# Reading an antibody interface with a Microviridae protein

The starting design is an antibody Fv modelled against a nonstructural protein from unclassified Microviridae. Structures and binding outcomes alike come from computation, and none has been measured.

Target sequence: MILTIVATRDIKANAFAQPQFVQNIGHYMRAFSDEVNRKDENNLLWKHPEDFEIYELGKYDDNTAEFILHDKPKQLGVATNYVITKQ

Starting design: VH: EVQLVESGGGVVQPGGSLRLSCAASGFTLSKYDMHWVRQAPGKGLEWVSVILSGRGVMYYADSVKGRFSISRDDSKNSLYLQMNSLRTEDTALYYCAKEREIDYSSTDPDGYIMDVWGQGTTVTVSS VL: QSVLTQPPSASGTPGQRVTISCSGSSSNIGLLGANWYQQLPGTAPKLLIYSNKKRASGVPDRFSGSKSGTSASLAISGLQSEDEADYYCAAMDNKLRGVFGGGTKLTVL

Predicted complex (target, then binder):
Amino acid sequence: MILTIVATRDIKANAFAQPQFVQNIGHYMRAFSDEVNRKDENNLLWKHPEDFEIYELGKYDDNTAEFILHDKPKQLGVATNYVITKQ
Amino acid sequence: EVQLVESGGGVVQPGGSLRLSCAASGFTLSKYDMHWVRQAPGKGLEWVSVILSGRGVMYYADSVKGRFSISRDDSKNSLYLQMNSLRTEDTALYYCAKEREIDYSSTDPDGYIMDVWGQGTTVTVSS
Amino acid sequence: QSVLTQPPSASGTPGQRVTISCSGSSSNIGLLGANWYQQLPGTAPKLLIYSNKKRASGVPDRFSGSKSGTSASLAISGLQSEDEADYYCAAMDNKLRGVFGGGTKLTVL
């Protein structure tokens, strides 16, 4: 199975969180958008979406333990893209 | 049998409002991402809006953002599109579409995959 | 202009192979792949190809799809008169918005 390696970047801290291995990038992005809109005082993505970006770092083959990393982190989006707008 | 039936189309003046309905049968609507797609006379398809399954997060095309509002009513198994501040360029046949069931075990690309469509309801905006 | 670029028309004779291109970007096709819809005259669109290359239920195997980088292609082999239709590529972008190509009118001569 080829997993996608993703990480959230905190712009203010200039740091990447620990990476995650996801089976499907499209499902991950939907779940990320859900989390951005989850109201919770302990949820920094909801409180400060302007501080966060998401990146794809590469691929991981769990049959061979091979990492296939991008030359640079590939930006998938910024968390403010997913904040719902009142209509 | 999975079916979608749109209704609520009609003729309105610019600046008017309409509410489109999409009745779903054969599946539980709230379990799927649901879309509105429109097609102006003699033109191609234009994606309008989505309401995601789960929390019901909603996204819109730039051309309708701030004027249109997508919603669903789980008790009626129905999808809605509230269209306000209508313009002549909103004249189109409006389809609702159901997204394919998400396969959480798959690594295949899973963009928006609209596997069931209604027949559409016509909206005409003219003075 | 549509976000996804397709030729406005294509044509072939029965039995030929025809391809329809779709040019996108790294924020749509390059990220989440492409789907293809067939629209017969006077009918609703029908899902034809999904996840770049998978055929929807009931779609003949003479229809195939592929992706290379940020571009997608629909191929129709053994062209038949009933294949005369409009064809749309589609994708999801990195803002969770849907995008469609402008459509390609296929004529079977």

Numbering runs sequentially along each chain. The antibody sits across the target helix bearing His27, Met29, Arg30 and Asp34. Heavy-chain Asp33, Glu99 and Asp110 form salt bridges with target Arg30, while CDR-H3 also reaches the target loop at Gln23 and Asn24. Light-chain Leu31 and Leu96 cover target Met29, and heavy-chain Tyr59 and light-chain Asn94 hydrogen-bond with the backbone of target Tyr82.

Each candidate is made from the running best and compared with it.

## 1. What do heavy-chain Leu52Ile, Ser105Thr and Gly111Trp do with light-chain Leu31Ala?

Result: The candidate comes out far behind in the prediction and is dropped. It has no reliable pose. Light-chain Leu31 in CDR-L1 originally rests against target Met29 and Leu76, while the heavy-chain positions only graze the target. Alanine may leave a gap, or tryptophan may crowd target Arg30, but the causes cannot be separated.

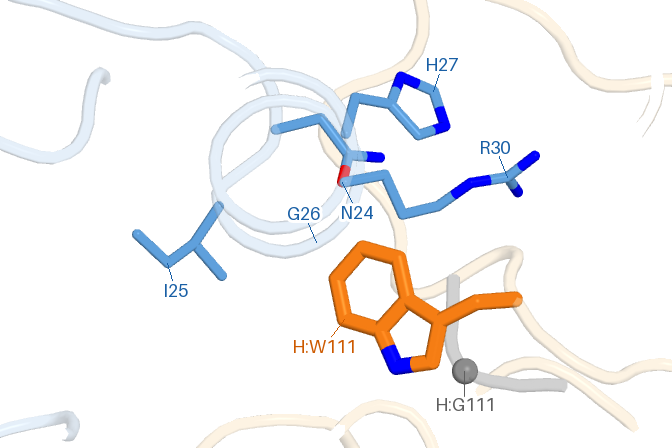
Heavy-chain Gly111Trp near target Asn24, His27 and Arg30, with the old side chain gray, the new one orange and target residues blue. Here and below, any dashes link polar atoms that lie close in one sampled model; only those that persist from model to model count as bonds in the text.

## 2. What does heavy-chain Asp110Asn do?

Result: Predicted affinity is essentially unchanged, and the starting design stays. This CDR-H3 residue loses its salt bridge with target Arg30 but keeps a backbone hydrogen bond to it, along with packing and hydrogen bonding at target His27. The charge seems dispensable here, perhaps because other acids already serve the arginine.

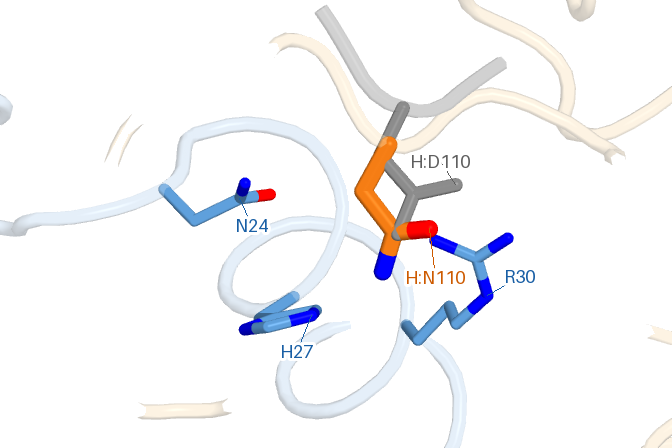
Heavy-chain Asp110Asn with target Asn24, His27 and Arg30.

## 3. What does light-chain Lys95Arg do?

Result: The modelled interaction holds level, so the substitution is not kept. Arginine in CDR-L3 lies against target Asn81 as lysine does and adds a hydrogen bond, while heavy-chain Val57 gains contact with target Asn37. Extra contacts need not improve a design.

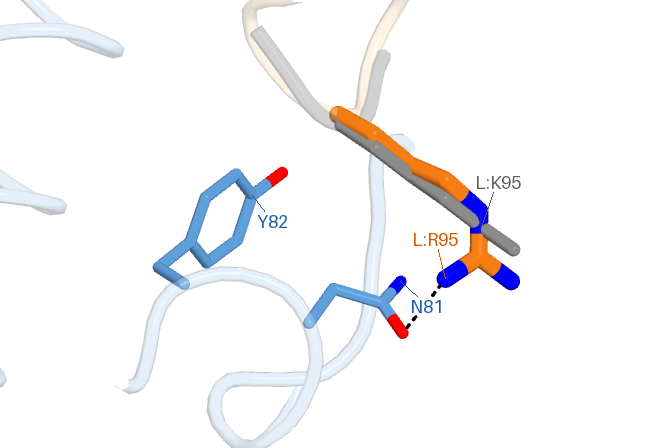
Light-chain Lys95Arg with target Asn81 and Tyr82.

## 4. What does light-chain Leu96Thr do?

Result: Predicted affinity falls sharply, and leucine stays. Light-chain Leu96 in CDR-L3 nestles against target Met29 and Tyr82, whereas the threonine candidate cannot be placed with confidence. A shorter, more polar side chain probably fails to fill this hydrophobic patch.

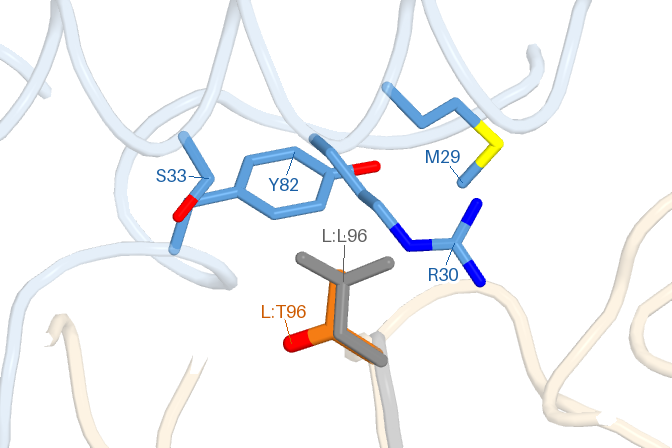
Light-chain Leu96Thr with target Met29, Arg30, Ser33 and Tyr82.

## 5. What do heavy-chain Asp103Asn and Asp110His do with light-chain Leu32Ser and Met92Trp?

Result: The predicted effect is strongly negative, and all are discarded. No dependable pose emerges. In the running best, heavy-chain Asp110 engages target His27 and Arg30, light-chain Met92 leans on that arginine, and the other positions brush the same helix. Larger rings may crowd Arg30, though no single substitution can be blamed.

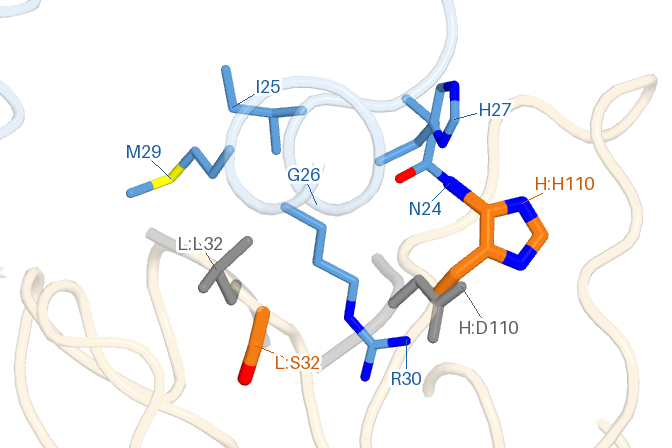
Heavy-chain Asp110His and light-chain Leu32Ser with target Ile25, His27, Met29 and Arg30.

## 6. What does heavy-chain Val57Asn do?

Result: This candidate comes out ahead in the prediction and becomes the running best. Asparagine in CDR-H2 keeps valine's contact with target Ile84 and adds a hydrogen bond to target Asp34. Heavy-chain Arg55 loses both its salt bridge with Asp34 and its unfavorable closeness to target Arg38, and light-chain Leu31 gains target Ile25. A neutral donor plausibly suits an acid that has a positive neighbor.

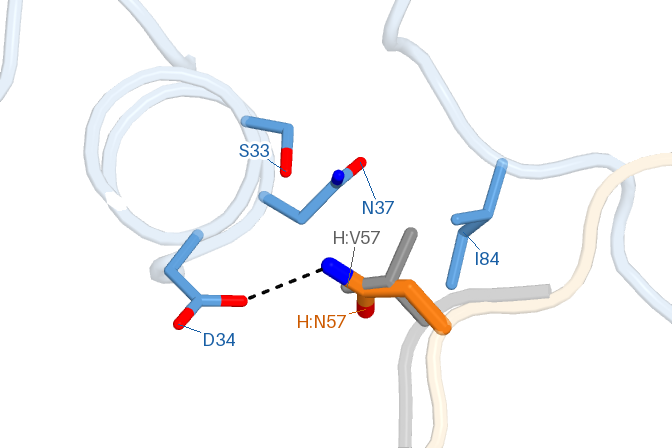
Heavy-chain Val57Asn with target Asp34, Asn37 and Ile84.

## 7. What do heavy-chain Leu52Gly, Ser106Asn and Asp110Gly do with light-chain Lys95Leu?

Result: The modelled interaction gets much weaker, and the running best stands. Heavy-chain Gly110 gives up aspartate's hold on target His27 and Arg30. Heavy-chain positions 52 and 106 lose their faint contacts, while light-chain Leu95 still meets target Asn81. Elsewhere, heavy-chain Tyr59 leaves target Tyr82 for Ser33, and heavy-chain Arg55 again approaches target Arg38. The glycines may loosen the loops, but neither is tested alone.

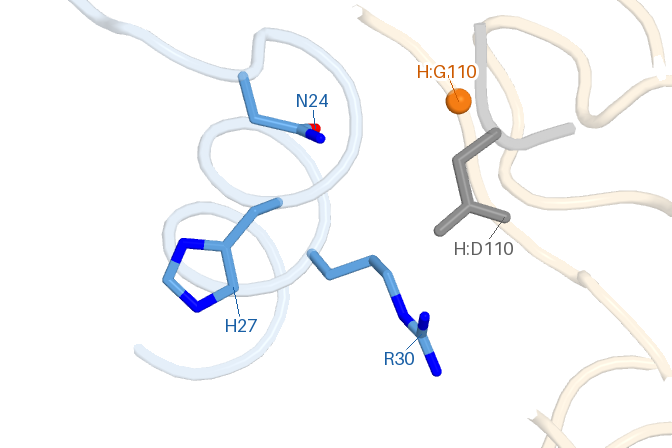
Heavy-chain Asp110Gly with target Asn24, His27 and Arg30.

## 8. What does heavy-chain Met58Pro do?

Result: Predicted affinity rises, and proline is carried forward. Methionine only skims target Ile84, whereas proline sits firmly against it. Its rigid, nonpolar ring may also steady CDR-H2. The gain comes even though light-chain Leu96 loses its packing with target Met29 in this model.

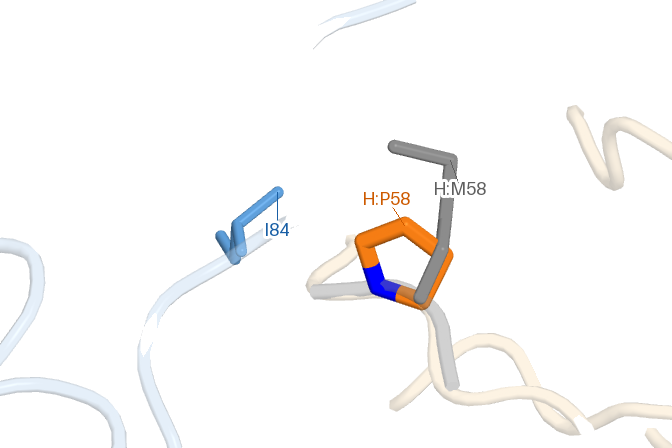
Heavy-chain Met58Pro with target Ile84.

## 9. What do heavy-chain Ile102Pro and Thr107Asp do with light-chain Asn94Asp and Lys95Arg?

Result: The predicted effect is about neutral, and none is adopted. Heavy-chain position 102 loses target His27, and position 107 loses its packing with target Met1 and Gln23. Light-chain Asp94 keeps its backbone bond to target Tyr82 but drops the bond to target Leu76, whose backbone may need a donor. Light-chain Arg95 adds a hydrogen bond to target Asn81. The losses may be minor or offset, and the contacts cannot say which.

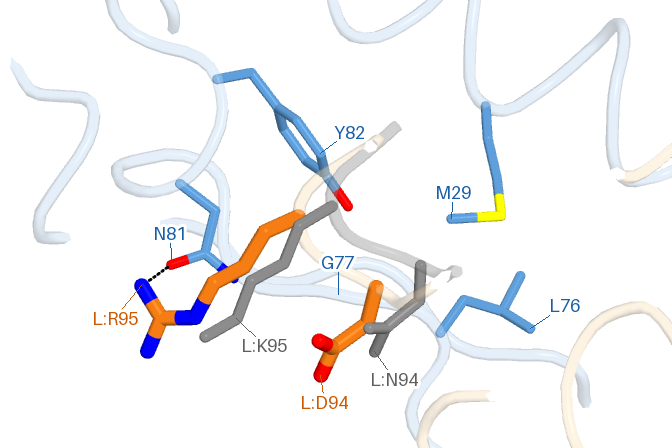
Light-chain Asn94Asp and Lys95Arg with target Leu76, Asn81 and Tyr82.

## 10. What does heavy-chain Tyr59Trp do with light-chain Ser26Lys and Leu32Arg?

Result: The candidate lands far behind in the prediction and is set aside. Its pose is uncertain. Tryptophan lacks the hydroxyl with which heavy-chain Tyr59 can bond to the backbone of target Tyr82. Light-chain Arg32 brings charge where leucine covers target Ile25 and Met29, and light-chain Lys26 replaces a serine near target Lys74. Any of these could contribute.

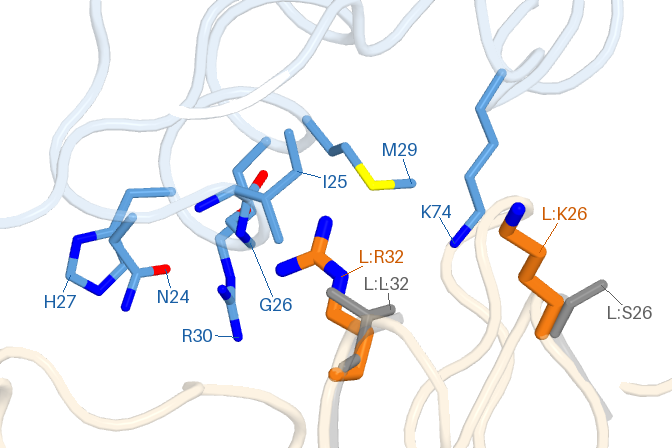
Light-chain Leu32Arg and Ser26Lys, laid onto the earlier design's pose, with target Ile25, Met29 and Lys74.

## 11. What do heavy-chain Asp33Glu, Arg55Asn and Ile102Met do?

Result: The modelled interaction gets stronger, and all three enter the running best. Heavy-chain Glu33 in CDR-H1 keeps the salt bridge with target Arg30 and now also lies along it. Heavy-chain Met102 retains target His27 and reaches Arg30 too. Heavy-chain Asn55 grazes target Asp34, replacing an arginine with no lasting contact. Closer enclosure of Arg30 may explain the gain, but the credit belongs to the group.

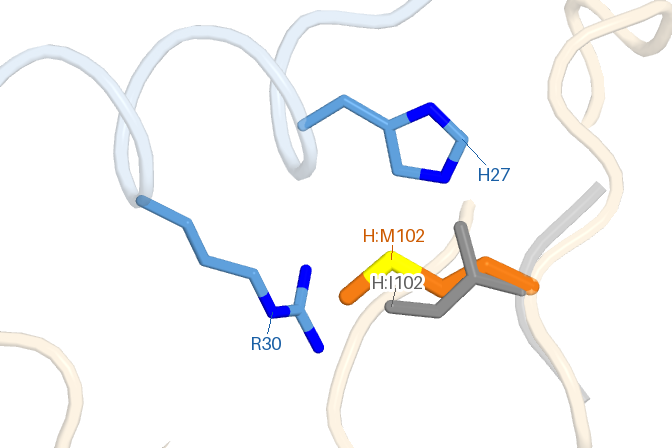
Heavy-chain Ile102Met with target His27 and Arg30.

## 12. What do heavy-chain Ser53Val, Pro109Asp and Asp110Asn do with light-chain Lys95Arg?

Result: The predicted effect is positive, and the whole set is kept. Heavy-chain Asp109 makes a backbone hydrogen bond to target Asn24, which proline does not, as heavy-chain Asp108 loses its own. Heavy-chain Asn110 shifts from target His27 to Gly26, keeping its backbone bond to Arg30, while heavy-chain Met102 loses its packing. Light-chain Arg95 still meets target Asn81, and heavy-chain position 53 stays out of contact.

Asp110Asn and Lys95Arg are each neutral alone in an earlier background. The gain may therefore reflect CDR-H3 resettling without proline, though nothing isolates that.

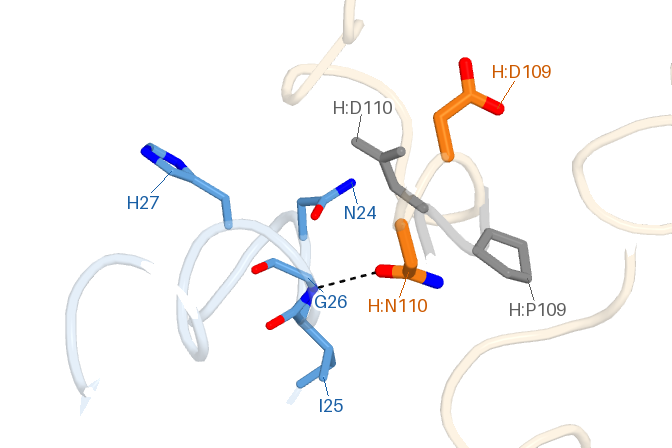
Heavy-chain Asp110Asn and Pro109Asp with target Asn24, Gly26 and His27.

## 13. What do heavy-chain Glu33Leu and Asn110Asp do with light-chain Asn94Asp?

Result: Predicted affinity falls steeply, leaving the running best in place. Heavy-chain Leu33 touches target Arg30 but cannot pair with its charge, and heavy-chain Glu99 loses its salt bridge too. Heavy-chain Asp110 leaves target Gly26 and Arg30 for Asn24, and light-chain Asp94 again loses target Leu76. Since both aspartates are tolerated in earlier designs, the lost charge pairing is the likeliest cause, though unproven.

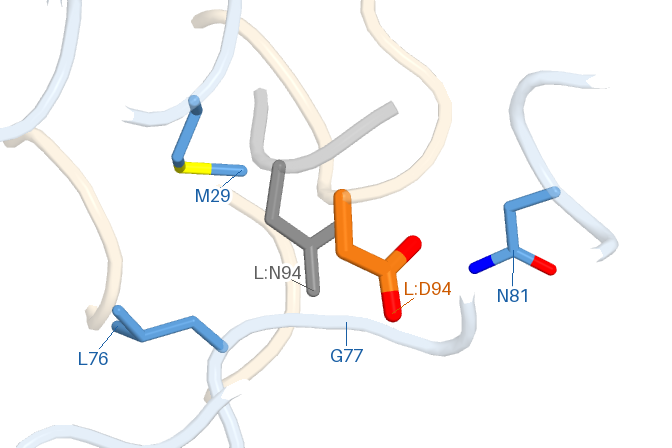
Light-chain Asn94Asp with target Met29, Leu76 and Asn81.

## 14. What does light-chain Leu31Ile do?

Result: The modelled interaction gets weaker, so leucine remains. Isoleucine keeps target Leu76 but loses target Ile25. Heavy-chain Ser105 and Asp109 also lose their backbone bonds to target Gln23 and Asn24, and new packing elsewhere does not compensate. Branching nearer the backbone apparently fits less well, despite similar hydrophobicity.

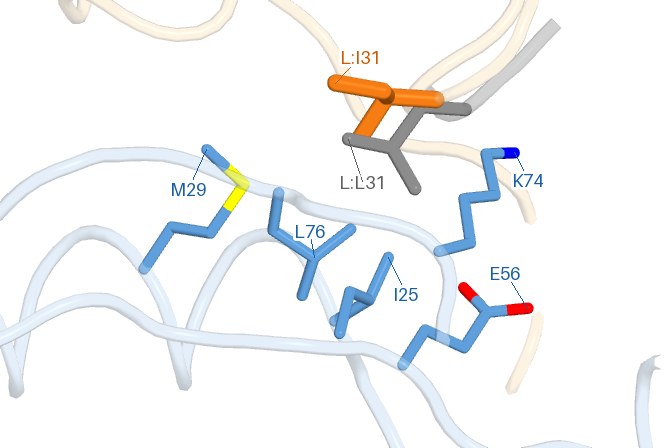
Light-chain Leu31Ile with target Ile25, Met29 and Leu76.

## 15. What does heavy-chain Thr107Ile do?

Result: The candidate draws level in the prediction, and threonine stays. Its packing with target Met1 and Gln23 gives way to glancing contacts, and heavy-chain Ser105 loses its bond to Gln23. Together with the aspartate in candidate 9, this suggests a tolerant CDR-H3 position.

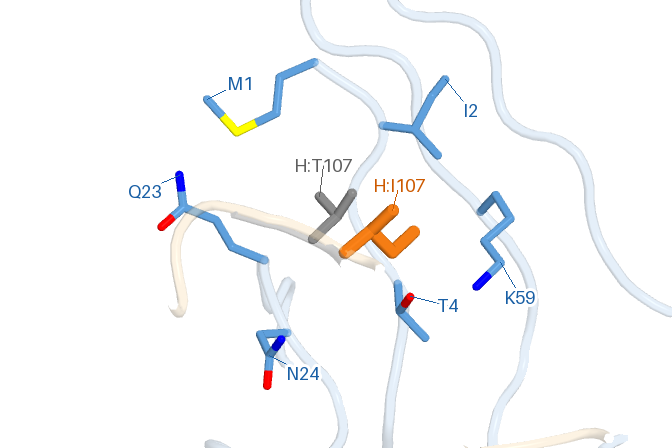
Heavy-chain Thr107Ile with target Met1, Ile2, Gln23 and Asn24.

## The overall best

Candidate 12 is the overall best, with a confidently modelled interface and predicted binding far ahead of the start. It carries heavy-chain Asp33Glu, Ser53Val, Arg55Asn, Val57Asn, Met58Pro, Ile102Met, Pro109Asp and Asp110Asn, plus light-chain Lys95Arg.

Final design: VH: EVQLVESGGGVVQPGGSLRLSCAASGFTLSKYEMHWVRQAPGKGLEWVSVILVGNGNPYYADSVKGRFSISRDDSKNSLYLQMNSLRTEDTALYYCAKEREMDYSSTDDNGYIMDVWGQGTTVTVSS VL: QSVLTQPPSASGTPGQRVTISCSGSSSNIGLLGANWYQQLPGTAPKLLIYSNKKRASGVPDRFSGSKSGTSASLAISGLQSEDEADYYCAAMDNRLRGVFGGGTKLTVL

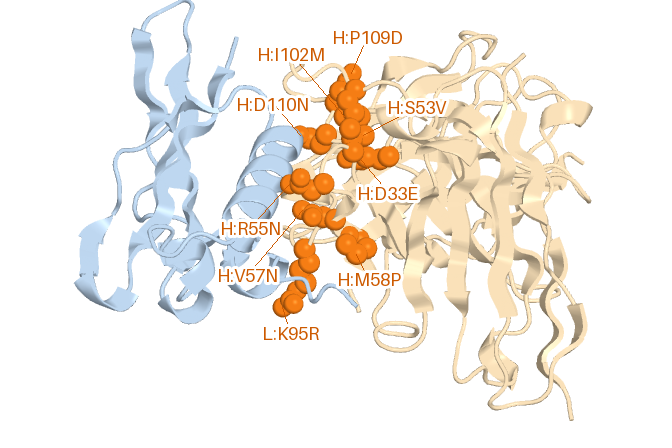
The whole final complex, with the target pale blue, the antibody pale orange and side chains that differ from the start as orange spheres.

## What this target wants

The predictions favor acids at heavy-chain 33 and 99 around target Arg30, while heavy-chain 110 can be a neutral amide. In CDR-H2, they favor asparagine at 57 to bond with target Asp34 and proline at 58 against target Ile84, with Tyr59 retained at target Tyr82. The CDR-H3 backbone follows target Gln23 and Asn24, and side-chain identity seems to matter little at heavy-chain 107.

On the light chain, the predictions favor leucine at 96 against target Met29 and Tyr82, and at 31 against target Ile25 and Leu76. Light-chain 95 accepts lysine or arginine.

The clearest things to avoid are a small polar residue at light-chain 96 and isoleucine at light-chain 31. Evidence from combined substitutions also cautions against removing the acid at heavy-chain 33, placing bulky rings beside target Arg30, or putting charge on the target's hydrophobic patch.